The target is probable neutral protease 2 homolog MCYG_00239 from Arthroderma otae.

Target sequence: TKIDMQSCGNRQELQALTAALSASAKLSSMSAQAVGQNQQKYMEYFKDPKYAKTVQSRFQAVAKESSSTNNGGTTYFCSDVMGGCEEGVLAYTLPSRNQVYNCPIYYSELPPLTKECHAQDQATTTLHELTHNPAVQEPFCEDNGYGYERATALSAEKAVQNADSYALFANAVYVGC

Starting minibinder sequence: MSDEELKEKIKEVKALLKKGKFEEAKEILAKPKVLMDILFLLEKGENLPVEKKIEFIERFLKALQ

Backbone model:
């Protein structure tokens, strides 16, 4: 992803975003392998083997975009340049522009990478937002359900297009839950 | 889409939102590519009061300039 340096003038925010992109690349790569190697975990989140290649491909595309330092098809802003932040919003994406924006609570409320199951962190939030970008993989993901219970209750068709399903799967693979 | 067409579509969307016709507002926003980002932001804040939804639209349009 291309980092917008004008919005990333705060050193702590830039460092957090850079670390989150590095972690997102590793988490997505691990998750792509897990799609093929851990059928039980795949089925828990994505339900139907017919989407396995689509899910694996999306994780591979997120890994590629996350690791494309100051390159790739997306632009990542450290702050709320477009005014999409509101109470409770960690980050947002403008899918027609392939642009991602972190909100203040991304930095103040989230750890960089948690060992807690079904929990949020900066790495998996960044992974989540990257799935909303057509430049990563079409069709881009929507927000069909947040959190473990809602995400794992989705049909296969909704889950394959649900950004948080990818973040939660990556967390589960990383933590070993 | 022309600037005039954009202004008319946004005026219509605001009017629908004030009337509580959220699904109709989304249908207008789903058609042109330039409006899709507004649709996505509104869906993220779907449970917000209508005044906050209108604030999102206005902030987004100002930022586009």
């Amino acid at each position: 992803t291309k980092i917008d340096m004008q919005s990333c003038g705060n050193r702590q925010e830039l460092q957090a975003l850079t670390a989150a992109l590095s972690a997102s690349a590793k988490l997505s790569s691990m998750s792509a392998q897990a799609v093929g190697q851990n059928q039980q975990k795949y089925m828990e989140y994505f339900k139907d083997p017919k989407y396995a290649k689509t899910v694996q491909s999306r994780f591979q595309a997120v890994a590629k975009e996350s690791s494309s330092t100051n390159n790739g098809g997306t632009t990542y802003f450290c702050s709320d340049v477009m005014g999409g932040c509101e109470e409770g919003v960690l980050a947002y994406t403008l899918p027609s522009r392939n642009q991602v924006y972190n909100c203040p609570i991304y930095y103040s409320e989230l750890p960089p990478l948690t060992k807690e199951c079904h929990a949020q962190d900066q790495a998996t939030t960044t992974l989540h937002e990257l799935t909303h970008n057509p430049a990563v993989q079409e069709p881009f993901c929507e927000d069909n359900g947040y959190g473990y219970e809602r995400a794992t209750a989705l049909s296969a068709e909704k889950a394959v297009q649900n950004a948080d399903s990818y973040a939660l799967f990556a967390n589960a693979v990383y933590v070993g839950c | 889409m022309s600037d005039e067409e954009l202004k008319e579509k946004i005026k219509e969307v605001k009017a629908l939102l004030k009337k509580g016709k959220f699904e109709e507002a989304k249908e207008i926003l789903a058609k042109p590519k330039v409006l899709m980002d507004i649709l996505f932001l509104l869906e993220k804040g779907e449970n917000l009061p209508v005044e906050k939804k209108i604030e999102f639209i206005e902030r987004f349009l100002k930022a586009l300039q």

Every structure and effect on binding described here comes from computation rather than measurement.

Trial 1, p.Phe40Thr/p.Leu41Tyr, comes out behind the starting design in the prediction. Both positions lie in the binder's third helix, where Phe40 rests against target Thr93, Pro95, His132 and Phe140, and Leu41 meets the target's strand residues Tyr92 and Leu94. The variant cannot be placed reliably on the target. Threonine may be too small to replace the ring, or tyrosine too bulky for the leucine's space, but the trial does not separate these possibilities. The starting design remains the running best.

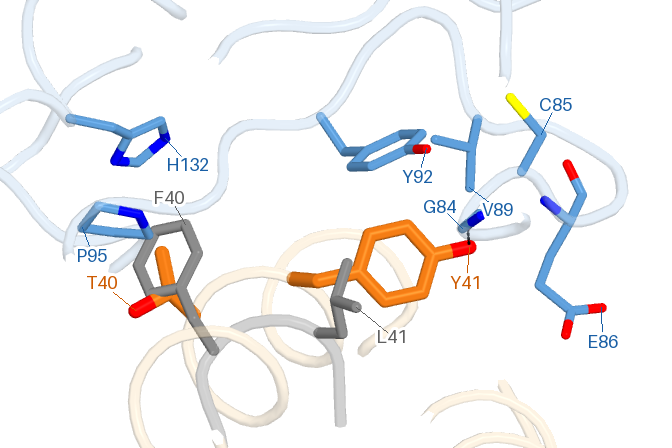
Binder edits p.Phe40Thr/p.Leu41Tyr near target Tyr92, Pro95 and His132, with old side chains in gray, new ones in orange and target residues in blue. Throughout, dashed lines are the polar contacts of just the one model drawn; the text goes by what most predictions agree on, which may be fewer bonds.

Trial 2, p.Lys33Gly/p.Asp37Met, is predicted to impair binding and is dropped. Binder Lys33, in a loop, only grazes target Ser96. Binder Asp37, in the third helix, does much more: it lies against target Leu94 and Ser96, hydrogen bonds to the backbone and side chain of Ser96, and forms a salt bridge with target Arg97. No dependable bound structure emerges for the variant. Methionine's inability to reproduce those polar contacts is a likely cause, though glycine could also loosen the loop.

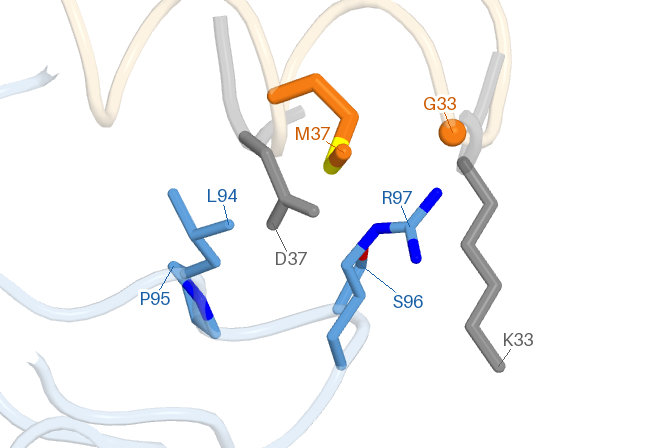
Binder edits p.Lys33Gly/p.Asp37Met, overlaid on the earlier design's pose, with target Leu94, Pro95, Ser96 and Arg97.

In trial 3, p.Asp37Thr is predicted to bind more weakly than the running best, which stays in place. The binder's position again becomes uncertain, so changing residue 37 alone is enough to do harm. Threonine can hydrogen bond, but it is neutral and branches close to the backbone, and it probably cannot engage target Ser96 and Arg97 as the carboxylate does.

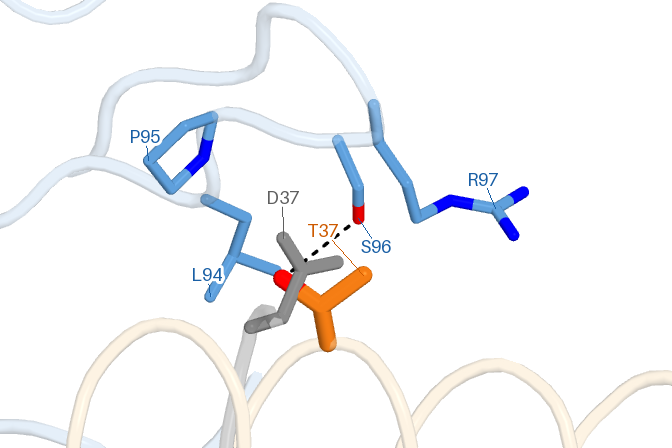
Binder edit p.Asp37Thr beside target Leu94, Pro95, Ser96 and Arg97.

Trial 4 makes p.Asp37Asn, which comes out behind in the prediction, so Asp37 stays. Asparagine nearly matches aspartate in shape, yet the model finds no convincing arrangement for the complex. The amide removes the charge and turns a hydrogen bond acceptor into a donor. This suggests that the patch around target Ser96 and Arg97 prefers the carboxylate itself, and that similar size and polarity are insufficient.

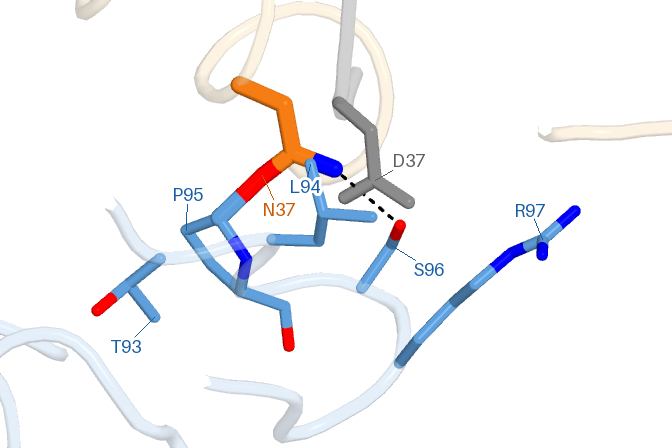
Binder edit p.Asp37Asn with the target stretch from Thr93 to Arg97.

With p.Glu46Lys/p.Phe56Val, trial 5 is predicted to bind far more tightly and becomes the running best. Binder position 46 is in a loop and has no lasting contact with the target as either residue. In the fourth helix, binder Phe56 lies against target Gly84 and Glu86, whereas valine touches only Glu86. Elsewhere, binder Phe40 gains contact with target Glu142, binder Met36 leaves target Phe140, and binder Glu55 comes close to the like charge of target Glu86.

A smaller residue at 56 may let the helix sit more comfortably against this target loop, while lysine at 46 may suit the acidic site from a distance. Neither edit is tested alone, so the gain belongs to the pair.

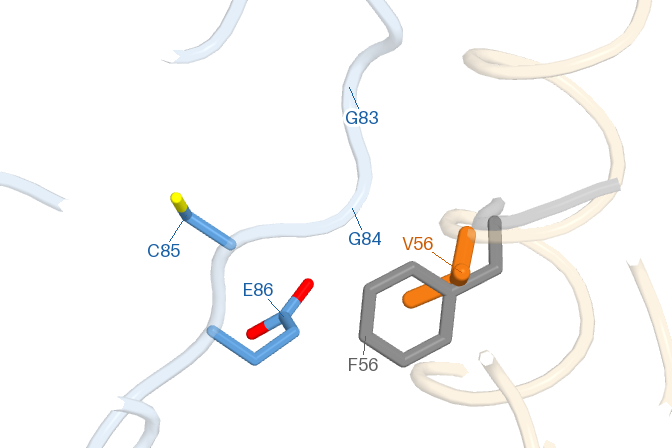
Binder edit p.Phe56Val beside target Gly83, Gly84, Cys85 and Glu86.

Trial 6, p.Asp37Tyr/p.Leu64Phe, comes out far behind the running best in the prediction and is discarded. Before the edits, binder Asp37 hydrogen bonds to target Ser96, and binder Leu64, near the end of the fourth helix, leans on target Met82. The variant has no trustworthy placement. Tyrosine removes the carboxylate and adds bulk, which fits the earlier losses at 37, but the larger ring at 64 may contribute too.

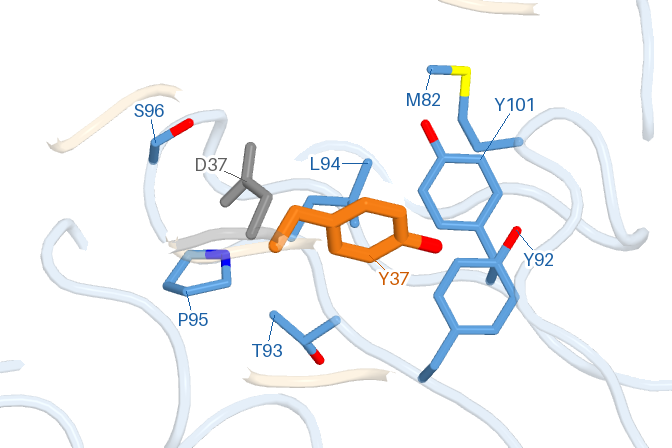
Binder edit p.Asp37Tyr, superimposed on the earlier design's pose, with target residues including Met82, Leu94, Ser96 and Tyr101.

In trial 7, p.Arg59Glu/p.Leu64Met is predicted to impair binding greatly, and neither edit is kept. From the fourth helix, binder Arg59 lies along target Gly83, hydrogen bonds to the backbone of Gly83 and Cys85, and forms a salt bridge with Glu86. Glutamate in its place merely brushes target Met82 and Gly83. Binder Met64 likewise only skims target Met82 and Arg97, where leucine sits firmly against Met82.

Binder Met36 regains target Phe140, and binder Glu55 is no longer close to target Glu86, but these changes do not compensate. The loss of arginine is a plausible main cause, since glutamate cannot donate hydrogen bonds to backbone carbonyls and has the same charge as Glu86, though the edits are not separated.

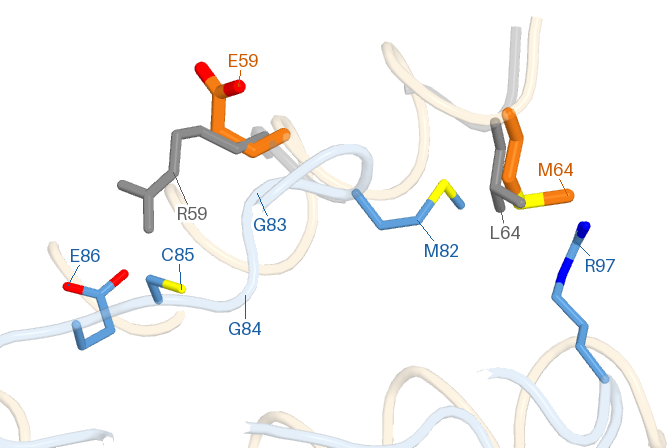
Binder edits p.Arg59Glu/p.Leu64Met with target Met82, Gly83, Cys85, Glu86 and Arg97.

Trial 8 introduces p.Phe40Trp and is predicted to bind far more weakly, so Phe40 stays. Tryptophan keeps the contacts with target Pro95, His132 and Phe140, loses Glu142, and adds a hydrogen bond to the backbone of Thr93. Binder Lys33 also gains a hydrogen bond to the backbone of target Ser96. However, binder Asp37 loses its own bond to that backbone, along with its close fit against target Leu94 and Ser96. The larger ring appears to shift the third helix, gaining hydrogen bonds at the expense of a neighbor's more valuable contacts.

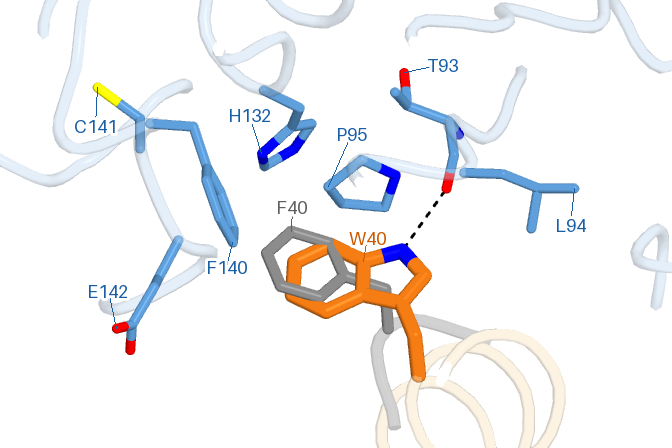
Binder edit p.Phe40Trp among target Thr93, Pro95, His132, Phe140 and Glu142.

The prediction puts trial 9, p.Arg59Leu/p.Ala63Thr, far behind, leaving the running best unchanged. The binding arrangement is too uncertain to read new contacts from it. Leucine cannot supply the hydrogen bonds or charge that binder Arg59 offers the target loop from Gly83 to Glu86. A turn further along the helix, binder Ala63 sits against target Met82, where threonine might be cramped. Either edit, or both, could account for the loss.

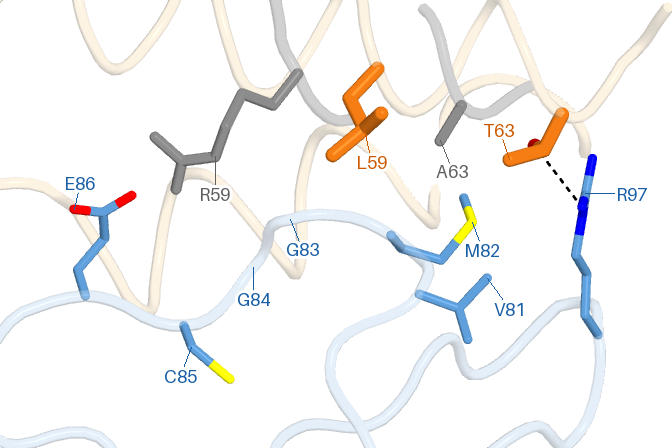
Binder edits p.Arg59Leu/p.Ala63Thr with target Val81 through Glu86 and Arg97.

Trial 10, p.Leu41Ile/p.Glu55Arg, is predicted to improve binding, and both edits enter the running best. Binder Ile41 keeps leucine's contacts with target Tyr92 and Leu94 and also reaches Gly84. At binder position 55, in the fourth helix, an acid close to target Glu86 gives way to an arginine that forms a salt bridge with it. In addition, binder Lys44 gains a hydrogen bond to target His128, binder Lys52 forms a salt bridge with target Glu87, and binder Val56 meets target Gly84. Turning repulsion into attraction is a reasonable explanation, but the fit of isoleucine may matter as well.

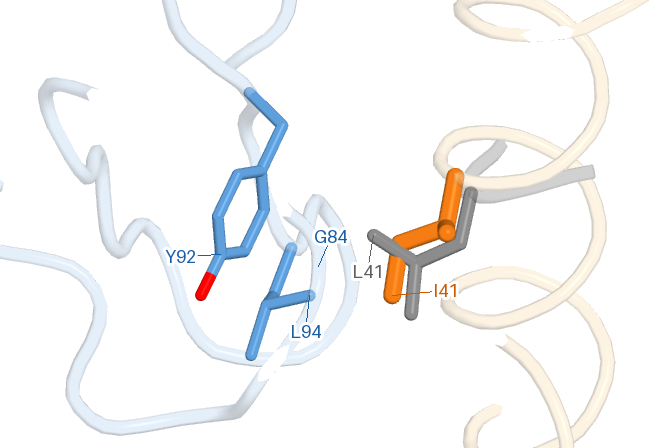
Binder edit p.Leu41Ile with target Gly84, Tyr92 and Leu94.

In trial 11, p.Ala30Ser leaves predicted binding about the same and is not adopted. Neither alanine nor serine at this binder loop position stays in touch with the target, so the added hydroxyl seems to have little to act on.

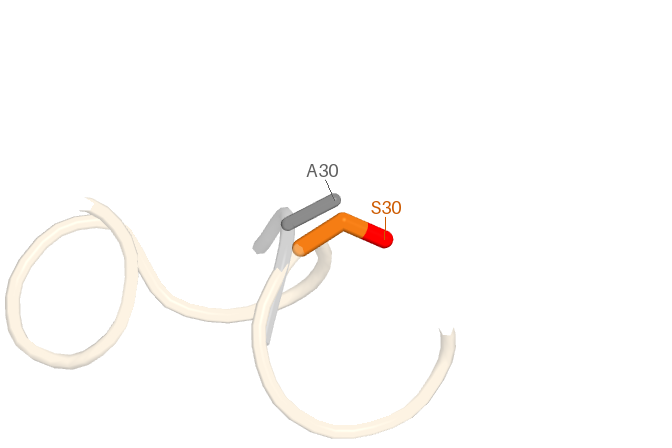
Binder edit p.Ala30Ser, with no target residue near enough to show.

Trial 12, p.Ile57Val, is predicted to bind far more weakly, and the running best keeps Ile57. This position in the binder's fourth helix has no persistent target contact before or after, so the interface contacts do not explain the result. One possibility is that isoleucine's extra carbon helps hold the binder's own helices in place.

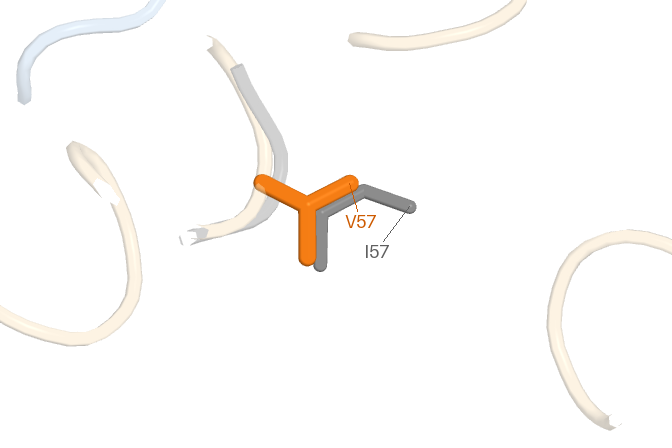
Binder edit p.Ile57Val, with no target residue within drawing distance.

Trial 13 combines p.Lys44Tyr/p.Arg55Tyr and comes out far behind in the prediction, so it is set aside. From the third helix, binder Lys44 runs against target Val89 and Tyr92, hydrogen bonds to His128, and forms salt bridges with Glu129 and Asp143. Binder Arg55 pairs with target Glu86. With the tyrosines, the model cannot settle on where the binder sits. Both edits remove a positive charge facing an acidic partner, and a rigid ring may fit poorly where the slender lysine reaches, but their shares of the loss are unknown.

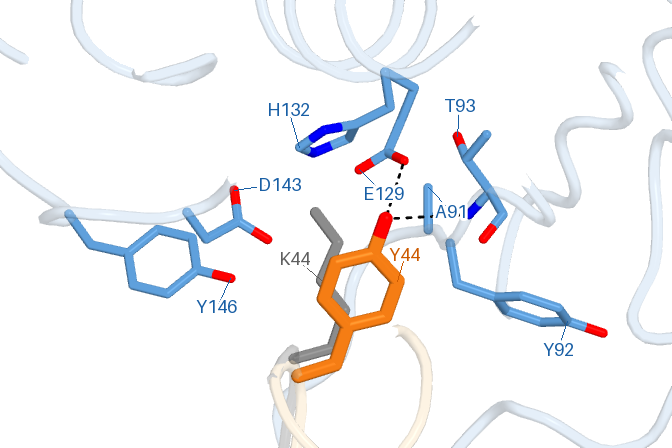
Binder edit p.Lys44Tyr among target Tyr92, Glu129, His132, Asp143 and Tyr146.

Trial 14, p.Ala30Ser/p.Val50Ala, comes out ahead in the prediction and becomes the running best. Neither binder position, 30 in a loop or 50 in the fourth helix, holds a target contact before or after. Because p.Ala30Ser alone makes little difference to the same design, the gain probably comes from p.Val50Ala or from the combination. The contacts offer no explanation, although alanine generally suits a helix better than valine does.

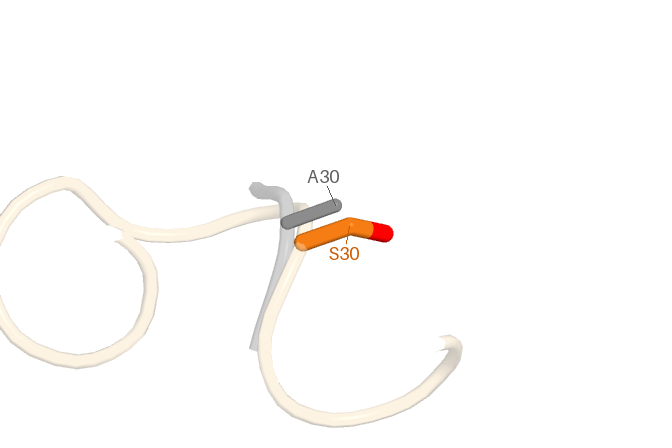
Binder edit p.Ala30Ser, too far from the target for any of its residues to appear.

In trial 15, p.Asp37Val/p.Arg59Gln is predicted to impair binding severely and is not carried forward. In the running best, binder Asp37 hydrogen bonds to target Ser96, and binder Arg59 to the backbone of target Gly83 and Cys85. The variant yields no reliable complex. Valine has no polar side chain group, and glutamine is shorter than arginine and uncharged, so the pair probably weakens the hold of both helices at once.

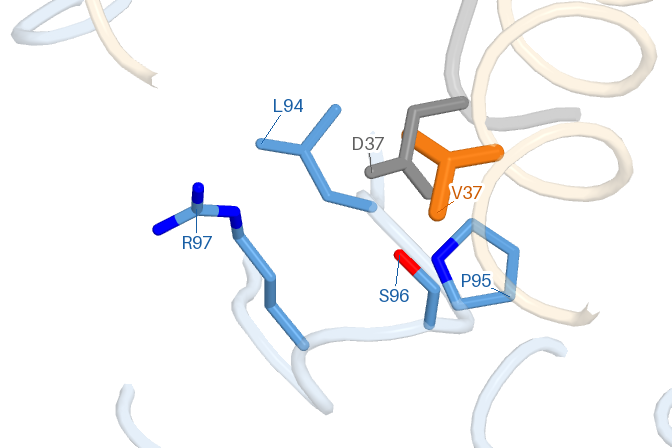
Binder edit p.Asp37Val next to target Leu94, Pro95, Ser96 and Arg97.

Trial 16, p.Glu58Asp, is predicted to bind more tightly and takes over as the running best. The edit shortens a side chain in the binder's fourth helix while keeping its charge. Neither residue engages the target consistently, so the contacts leave this gain unexplained.

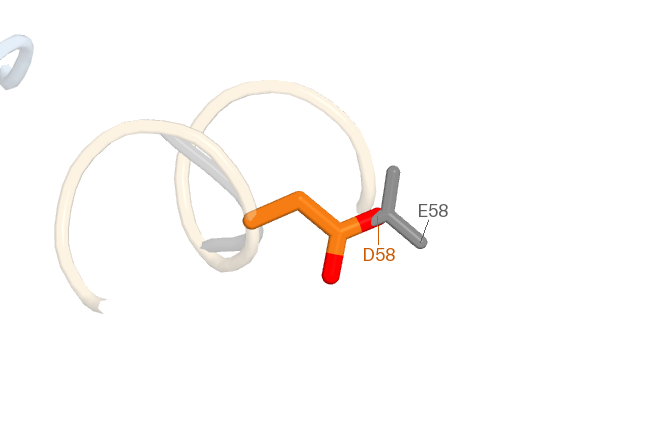
Binder edit p.Glu58Asp, with no target residue close enough to draw.

The design from trial 16 is the overall best. It carries p.Ala30Ser/p.Leu41Ile/p.Glu46Lys/p.Val50Ala/p.Glu55Arg/p.Phe56Val/p.Glu58Asp and comes out far ahead of the starting design in the prediction, with a confidently modelled interface.

Final sequence: MSDEELKEKIKEVKALLKKGKFEEAKEILSKPKVLMDILFILEKGKNLPAEKKIRVIDRFLKALQ

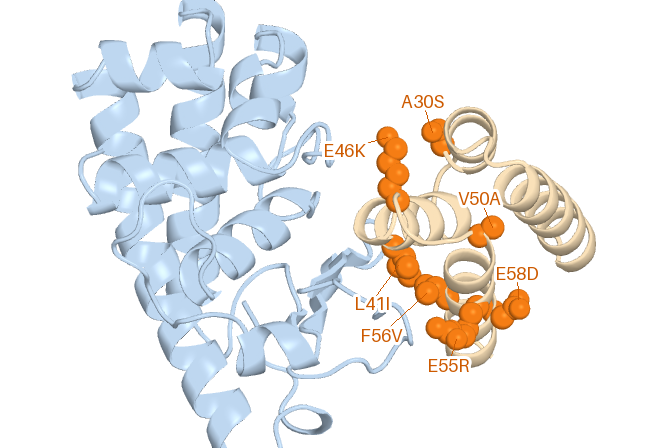
The whole final complex, with the target in pale blue, the binder in pale orange and the side chains that differ from the start as orange spheres.

Against this target, the predictions favor closely fitted nonpolar side chains flanked by specific charged ones. On the binder's third helix, they favor aspartate at 37 for hydrogen bonding to target Ser96; every variant that replaces it falls behind, even with asparagine. Phenylalanine at 40 suits target Pro95, His132 and Phe140 far better than tryptophan. The best design also has an aliphatic isoleucine at 41 against target Tyr92 and Leu94, and a lysine at 44 reaching target Glu129 and Asp143.

On the fourth helix, the predictions favor positive charge toward target Glu86 and Glu87, supplied by binder Lys52, Arg55 and Arg59, with Arg59 also bonding to the backbone of the target loop. Compact binder Val56 sits against target Gly84 and Glu86, while nonpolar binder Phe60, Ala63 and Leu64 cover target Met82. Among the interface positions, only 37 and 40 are edited alone, so the other preferences rest on paired edits or modelled contacts.

The predictions argue against removing binder Asp37, Lys44 or Arg59, placing an acid opposite target Glu86, and adding aromatic bulk to the interface. They also favor keeping binder Ile57 and using Asp58, so positions without steady target contacts should not be assumed free to change.